Mutations in a minibinder against a Gardnerella vaginalis DUF2599 protein

The target was the DUF2599 domain-containing protein from Gardnerella vaginalis.

Target sequence: MTSSQIDSWVNDPKQNIYGHSREDVIAYLRANYNPSYSFMSESKSSTWSNRWFSSGKWINRSGLVSLSLMPTDWVTVPHAAHATGPKAWETVKSRFGNDKEWRKYPWADESMLGQFKCHVGYGKLKVPYNLEPSREHFNPITCN

Starting binder sequence: VSSPSSPNFSPAQRAEERRLVAAVVRLLAEKDRAVASGDSRGAAEAMRGMKQIISEYQELKAQ

A model of the two together, with the target as the first chain:
């Protein structure tokens, strides 16, 4: 992908209907077309990644069990997040939603989705996306 | 009760927290409207405001 191809996309009103910056477009294309972002083939301690998340794992944060998700630009870029958020969520729930950490709490399906949507609204401002099943309600500043 | 892990805020700190929550909810709505209407400048302005609210909340917690 050349610089002129990126500029052509940024200036195409059929593609860039929301007026995203060149930097937003570069981040989107890099996540989609840059092999160095090969999320599925990387050999790391994280065993889970896909198009929307470069990692996902249970951690302990200040005494609470937290699902820590590192989103890709497919989730964090504003126009992509609106279009792809439900698909991204389905991959999280499919992988983690039957785990004991999540099933321990009867409200977790609803609260984890609420926390996720809250984080998606912040895009890159609050990364990684930490979701805590023990929280029945969450603060919209922290998303927890 | 607020969230299960709410900090031990004083009444003055809880009042400020409520102000920050109201502000960030408004800014999220403004960002969503700007994105939907293709107003990239408005979306960026709303996002800067949200970043400022996060910073103010962190300062409040550090008191």
């Amino acid at each position: 992908m050349t610089s002129s191809q990126i500029d052509s996309w940024v200036n195409d009103p059929k593609q860039n209907i929301y007026g995203h910056s060149r930097e937003d477009v570069i981040a989107y294309l890099r996540a989609n077309y840059n092999p160095s972002y090969s999320f599925m083939s990387e050999s790391k301690s994280s065993t889970w990644s896909n198009r929307w998340f470069s990692s996902g794992k249970w951690i302990n944060r200040s005494g609470l069990v937290s699902l820590s998700l590192m989103p890709t630009d497919w989730v964090t870029v504003p126009h992509a997040a609106h279009a792809t958020g439900p698909k991204a969520w389905e991959t999280v729930k499919s992988r983690f939603g039957n785990d004991k950490e999540w099933r321990k709490y009867p409200w977790a399906d609803e609260s984890m989705l609420g926390q996720f949507k809250c984080h998606v609204g912040y895009g890159k401002l609050k990364v990684p996306y930490n979701l805590e099943p023990s929280r029945e309600h969450f603060n919209p500043i922290t998303c927890n | 009760v607020s969230s299960p892990s709410s900090p031990n805020f004083s009444p003055a700190q809880r009042a400020e927290e409520r102000r920050l929550v109201a502000a960030v909810v408004r800014l999220l709505a403004e960002k969503d409207r700007a994105v939907a209407s293709g107003d990239s400048r408005g979306a960026a302005e709303a996002m800067r405001g949200m970043k400022q609210i996060i910073s103010e909340y962190q300062e409040l917690k550090a008191q």

All structures and binding effects described here were predicted by computation, not measured in a laboratory.

The first candidate had aspartate in place of Ile53, valine in place of Ile54 and asparagine in place of Tyr57, all in the binder's second helix. Computed binding went down sharply, and no reliable pose emerged. The original side chains had covered target Tyr122, Lys126, Ile141 and Thr142, so lost hydrophobic packing was a plausible cause.

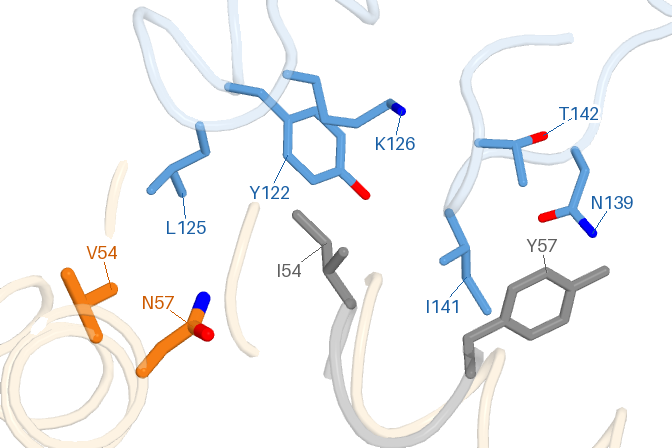
Asparagine in place of Tyr57 and valine in place of Ile54, overlaid on the earlier pose near target Tyr122 and Ile141 (old side chains gray, new orange, target blue). In every panel, a dashed line is a polar contact in that particular model; the text follows the consensus of the predictions, so the two can differ.

Again from the starting design, the next candidate put tryptophan in place of both Leu20 and Leu28 and isoleucine in place of Val24, in the first helix. Predicted affinity was much lower, with no dependable placement. These positions had faced target Gly121, Tyr122, Pro140 and Ile141, where the combined bulk may not have fitted.

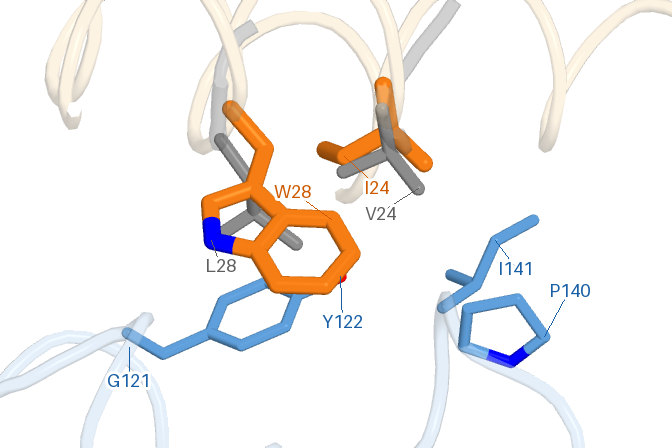
Tryptophan in place of Leu28 and isoleucine in place of Val24, overlaid on the earlier pose near target Gly121 and Pro140.

With glutamine in place of Glu17, glutamate in place of Lys31 and phenylalanine in place of Met50, computed binding fell steeply. Binder Glu17 and Lys31 had hydrogen-bonded to target Asn139 and the Gly121 backbone, respectively, while binder Met50 lay against target Tyr122. The new pose was uncertain, and no single mutation could be blamed.

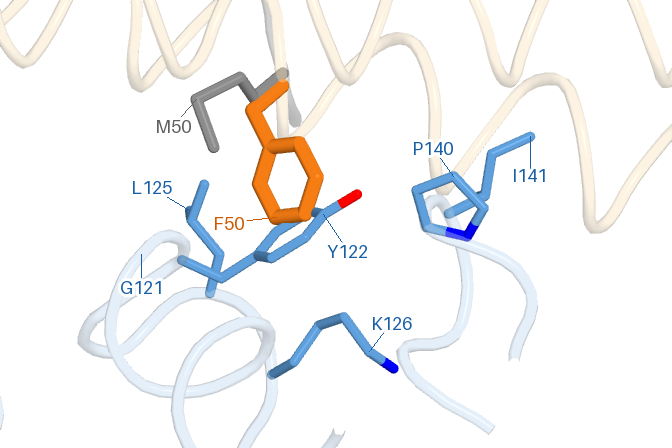
Phenylalanine in place of Met50, overlaid on the earlier pose near target Tyr122 and Leu125.

Threonine in place of Ser2, phenylalanine in place of Leu28 and isoleucine in place of Val35 gave higher predicted affinity. In a shifted pose, binder Phe28 reached target Tyr122 as well as Gly121, perhaps because glycine leaves room for a flat ring. Binder Ile35 retained the contact with target Pro78, and Thr2, in the binder's N-terminal loop, grazed target His137 and Phe138. All three mutations were carried forward.

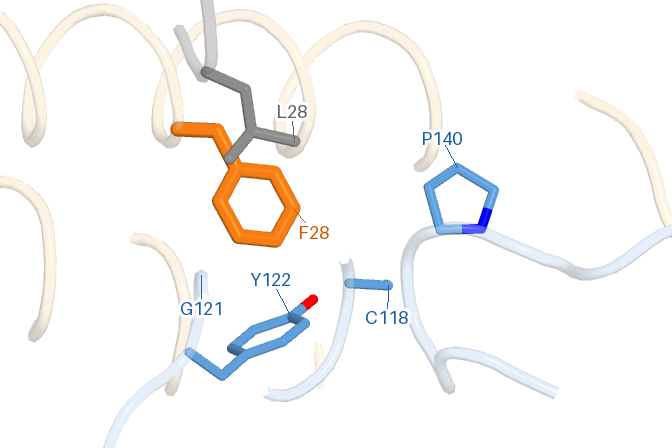
Phenylalanine in place of Leu28, near target Gly121 and Tyr122.

Computed binding went up with lysine in place of Leu20, in the first helix. Both side chains only brushed target Ile141, so local contacts did not explain the gain, although binder Val1 now met target His137. This candidate became the best design so far.

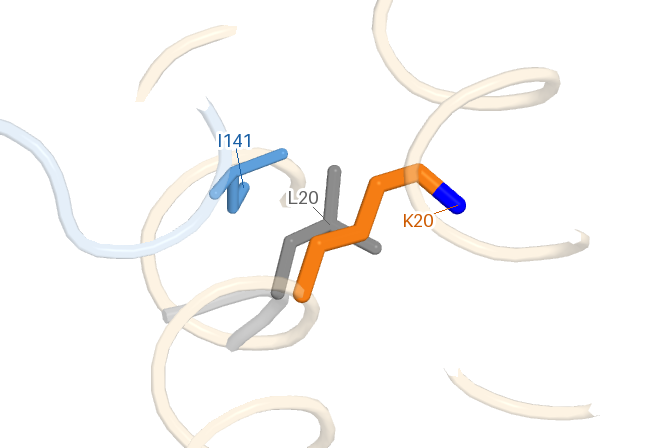
Lysine in place of Leu20, near target Ile141.

Tyrosine in place of Ser5, phenylalanine in place of Lys31 and leucine in place of Ala44 lowered predicted affinity. The pose moved, setting binder Tyr5 against target Phe138 through Pro140 and binder Leu44 against target Ala27 and Tyr28. Hydrogen bonds from binder positions 5, 17 and 31 disappeared, possibly outweighing the new contacts. The mutations were dropped.

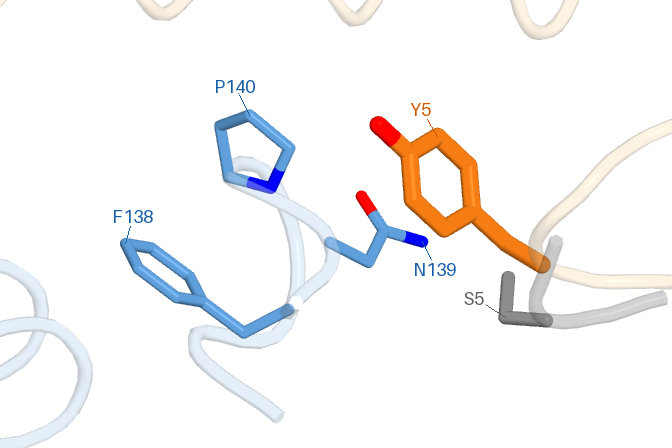
Tyrosine in place of Ser5, near target Phe138, Asn139 and Pro140.

A candidate with leucine in place of Thr2 and methionine in place of Val24 had far lower predicted affinity. The compact valine had touched target Tyr122, Pro140 and Ile141, whereas methionine kept only Tyr122, suggesting a poorer fit. Binder Leu2 reached target Pro140, but binder Glu17 lost its hydrogen bond.

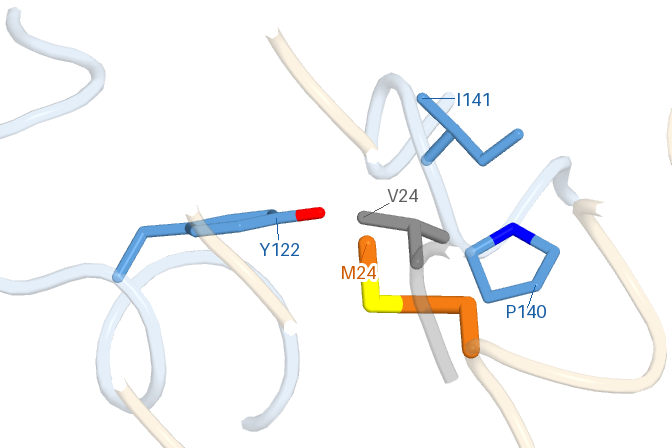
Methionine in place of Val24, near target Tyr122, Pro140 and Ile141.

Isoleucine in place of Val1 and leucine in place of Glu17 sent computed binding down sharply and left the pose unresolved. The valine had rested on target His137. Leucine could not reproduce the glutamate's hydrogen bond to target Asn139, which may have contributed.

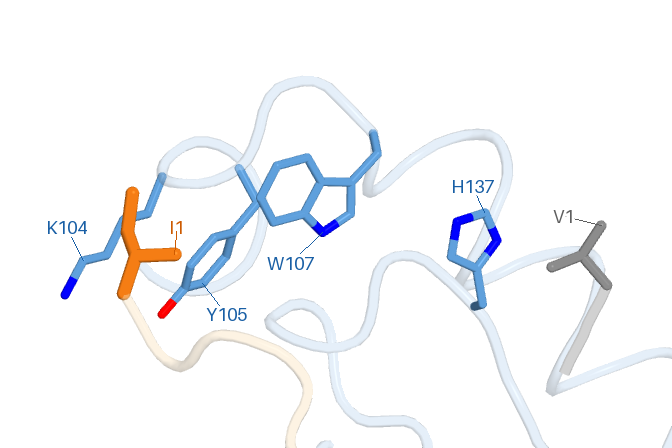
Isoleucine in place of Val1, overlaid on the earlier pose near target Trp107 and His137.

With arginine in place of Ser40, early in the second helix, predicted affinity was lower. Serine had lightly touched target Asp24 and Tyr28. Arginine found no stable contact, so a nearby opposite charge was not enough to produce a salt bridge.

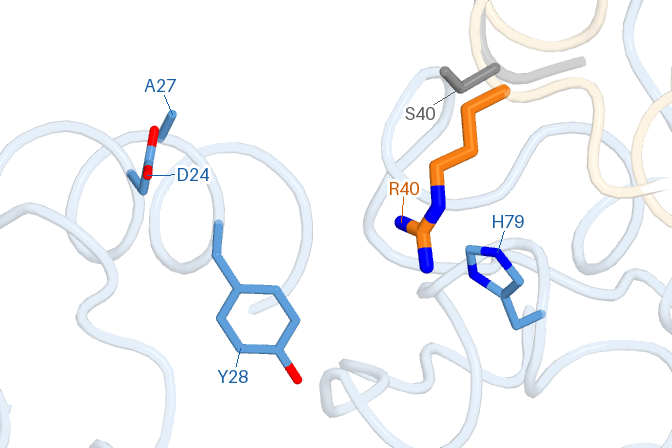
Arginine in place of Ser40, near target Asp24 and Tyr28.

Tryptophan in place of Ala36, late in the first helix, greatly reduced computed binding. It kept alanine's contact with target Tyr18 and added His82. The contacts did not account for the loss, though the large ring may have been hard to accommodate.

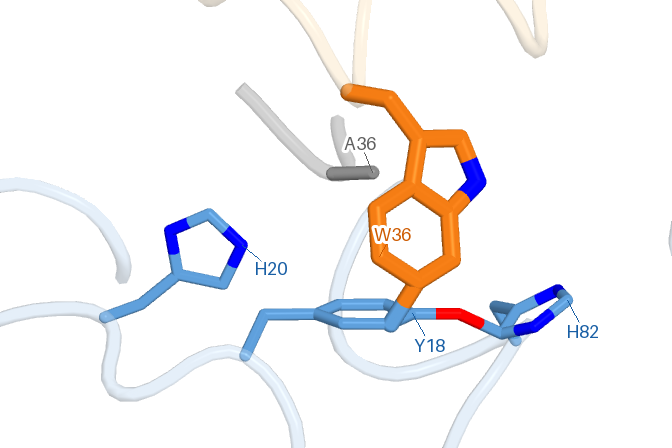
Tryptophan in place of Ala36, near target Tyr18 and His82.

Leucine in place of Ala44 and tyrosine in place of Ile54, both in the second helix, raised predicted affinity. Alanine had scarcely reached target Ala31, whereas leucine lay against both Ala31 and Tyr28. Tyrosine kept the contact with target Lys126 and exchanged Tyr122 for Ile141 and Thr142. Binder Lys51 gained a hydrogen bond to the target Leu125 backbone, while binder Glu17 lost its bond to target Asn139. Broader packing probably helped, but neither mutation was tested alone. Both joined the best design so far.

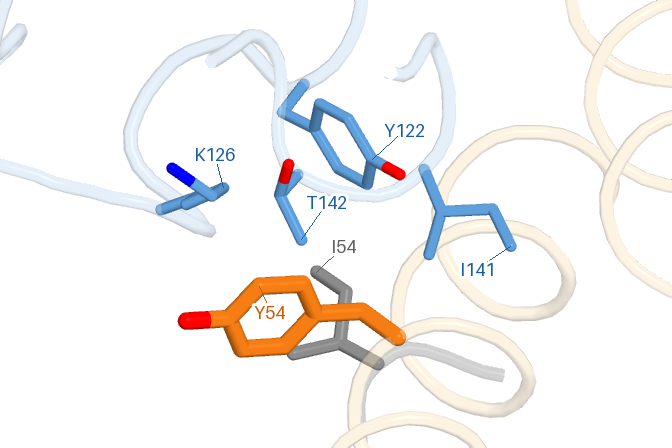
Tyrosine in place of Ile54, near target Lys126, Ile141 and Thr142.

The next candidate combined asparagine in place of Glu17 with isoleucine in place of Phe28, and predicted affinity was much lower. Binder position 17 stayed marginal to the interface. Isoleucine lost the ring's contacts with target Cys118 and Gly121, the likelier cause, and binder Tyr57 lost a hydrogen bond to target Asn139.

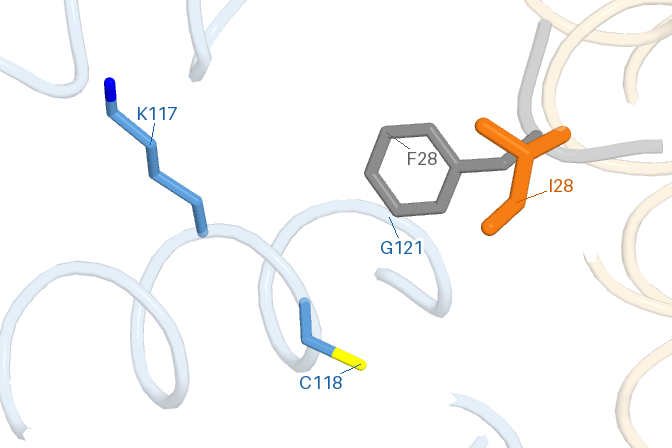
Isoleucine in place of Phe28, near target Cys118 and Gly121.

With asparagine in place of Ala43 and leucine in place of Ile53, in the second helix, computed binding dropped steeply. Asparagine made fuller contact with target Tyr28, but leucine drew away from target Ile141, and binder Lys51 lost its hydrogen bond. Side-chain shape may therefore have mattered at position 53, beyond hydrophobicity.

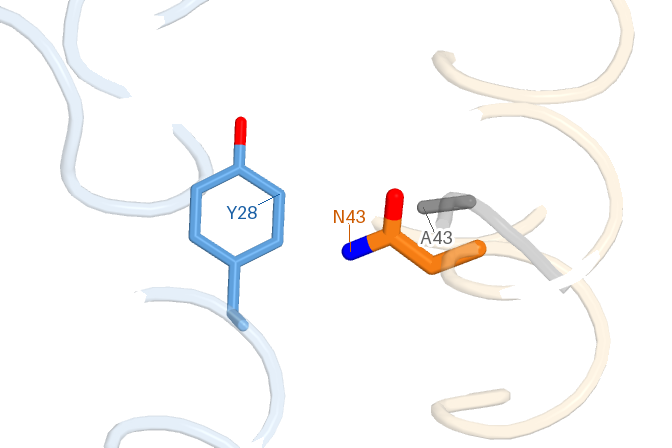
Asparagine in place of Ala43, near target Tyr28.

Valine in place of Lys20 gave far lower predicted affinity. It sat more closely against target Ile141, but binder Val24 and Val25 both lost target Pro140. Since lysine also outperformed leucine, this peripheral position seemed to prefer a flexible, charged side chain.

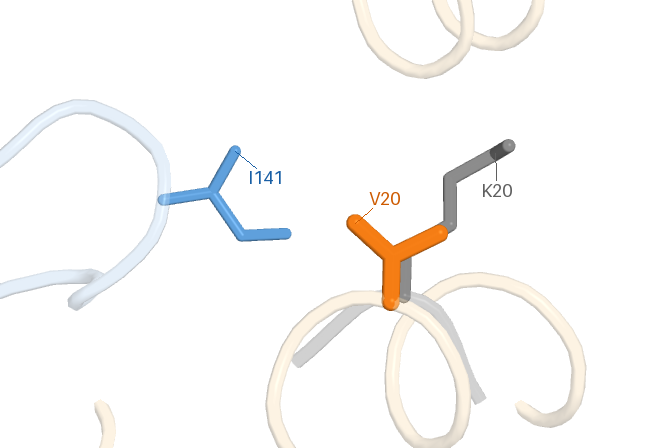
Valine in place of Lys20, near target Ile141.

Serine in place of Lys31 and phenylalanine in place of Ala36 caused a large fall in computed binding, with no trustworthy pose. Serine was probably too short to reach target Gly121 as lysine had, and phenylalanine, like tryptophan earlier, may have crowded target Tyr18.

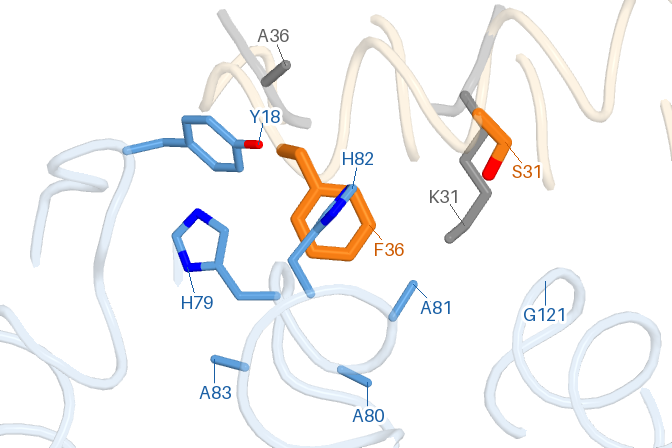
Phenylalanine in place of Ala36 and serine in place of Lys31, overlaid on the earlier pose near target Tyr18, His82 and Gly121.

With leucine in place of Tyr57 alone, predicted affinity was much lower, and the binder could not be placed reliably. Tyrosine had hydrogen-bonded to target Asn139 while covering Ile141 and Thr142. Leucine, lacking both ring and hydroxyl, presumably could not fill that double role.

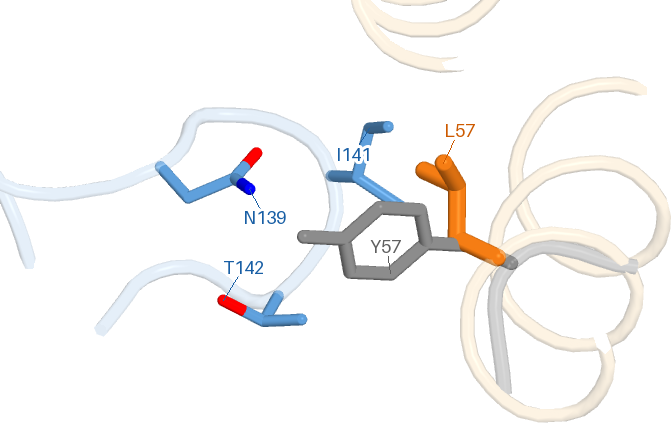
Leucine in place of Tyr57, overlaid on the earlier pose near target Asn139, Ile141 and Thr142.

Another candidate carried isoleucine in place of Ala43 and arginine in place of Tyr57. Computed binding went down sharply. Isoleucine reached target Pro78 and binder Glu17 regained its hydrogen bond, but arginine kept only target Ile141 among tyrosine's partners, again suggesting a need for tyrosine.

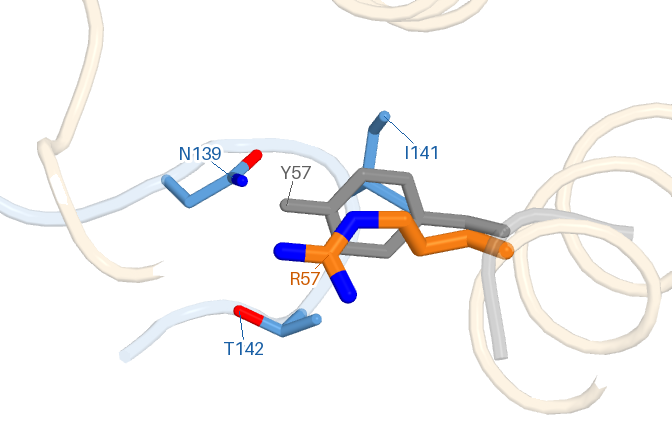
Arginine in place of Tyr57, near target Asn139, Ile141 and Thr142.

Lysine in place of Leu44 left predicted affinity far lower. Packing against target Tyr28 and Ala31 gave way to a salt bridge with Asp24. The pose shifted, separating binder Phe28 from target Gly121 and binder Ala36 from target Tyr18. The charge pair apparently could not compensate for the lost packing.

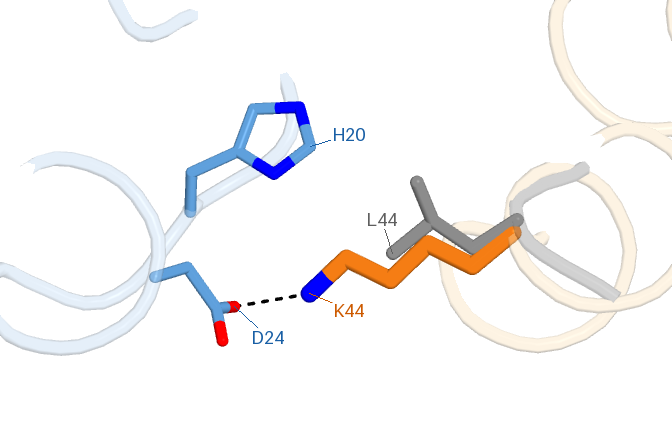
Lysine in place of Leu44, near target His20 and Asp24, with the old binder overlaid on the new pose.

The best design overall carried Thr2, Lys20, Phe28, Ile35, Leu44 and Tyr54. Its predicted affinity was far higher than that of the starting design, and its interface was modelled with confidence.

Final binder sequence: VTSPSSPNFSPAQRAEERRKVAAVVRLFAEKDRAIASGDSRGALEAMRGMKQIYSEYQELKAQ

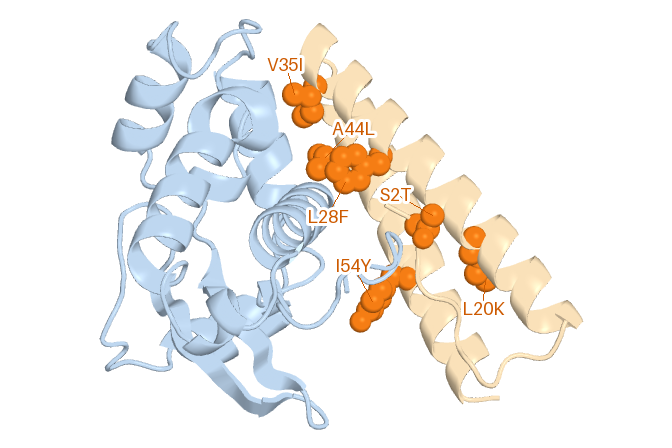
The final complex, with the target pale blue, the binder pale orange and the mutated side chains as orange spheres.

The predictions favored closely fitted hydrophobic and aromatic side chains on both helices. The target's Asn139 to Thr142 loop was best served by binder valines at 21, 24 and 25, isoleucine at 53 and tyrosines at 54 and 57, with the most direct evidence for Tyr57. Binder Phe28 suited target Cys118 and Gly121, while binder Met50 and Lys51 met target Tyr122 and Leu125, respectively. Around target Tyr28, the preferred side chains were aliphatic at binder positions 35 and 44 and small at 40. Lysine was favored at binder positions 20 and 31. The predictions disfavored aromatic bulk at 36, positive charge at 40 or 44, and replacement of Phe28 or Tyr57. New contacts often failed to raise computed binding when established packing was lost with them.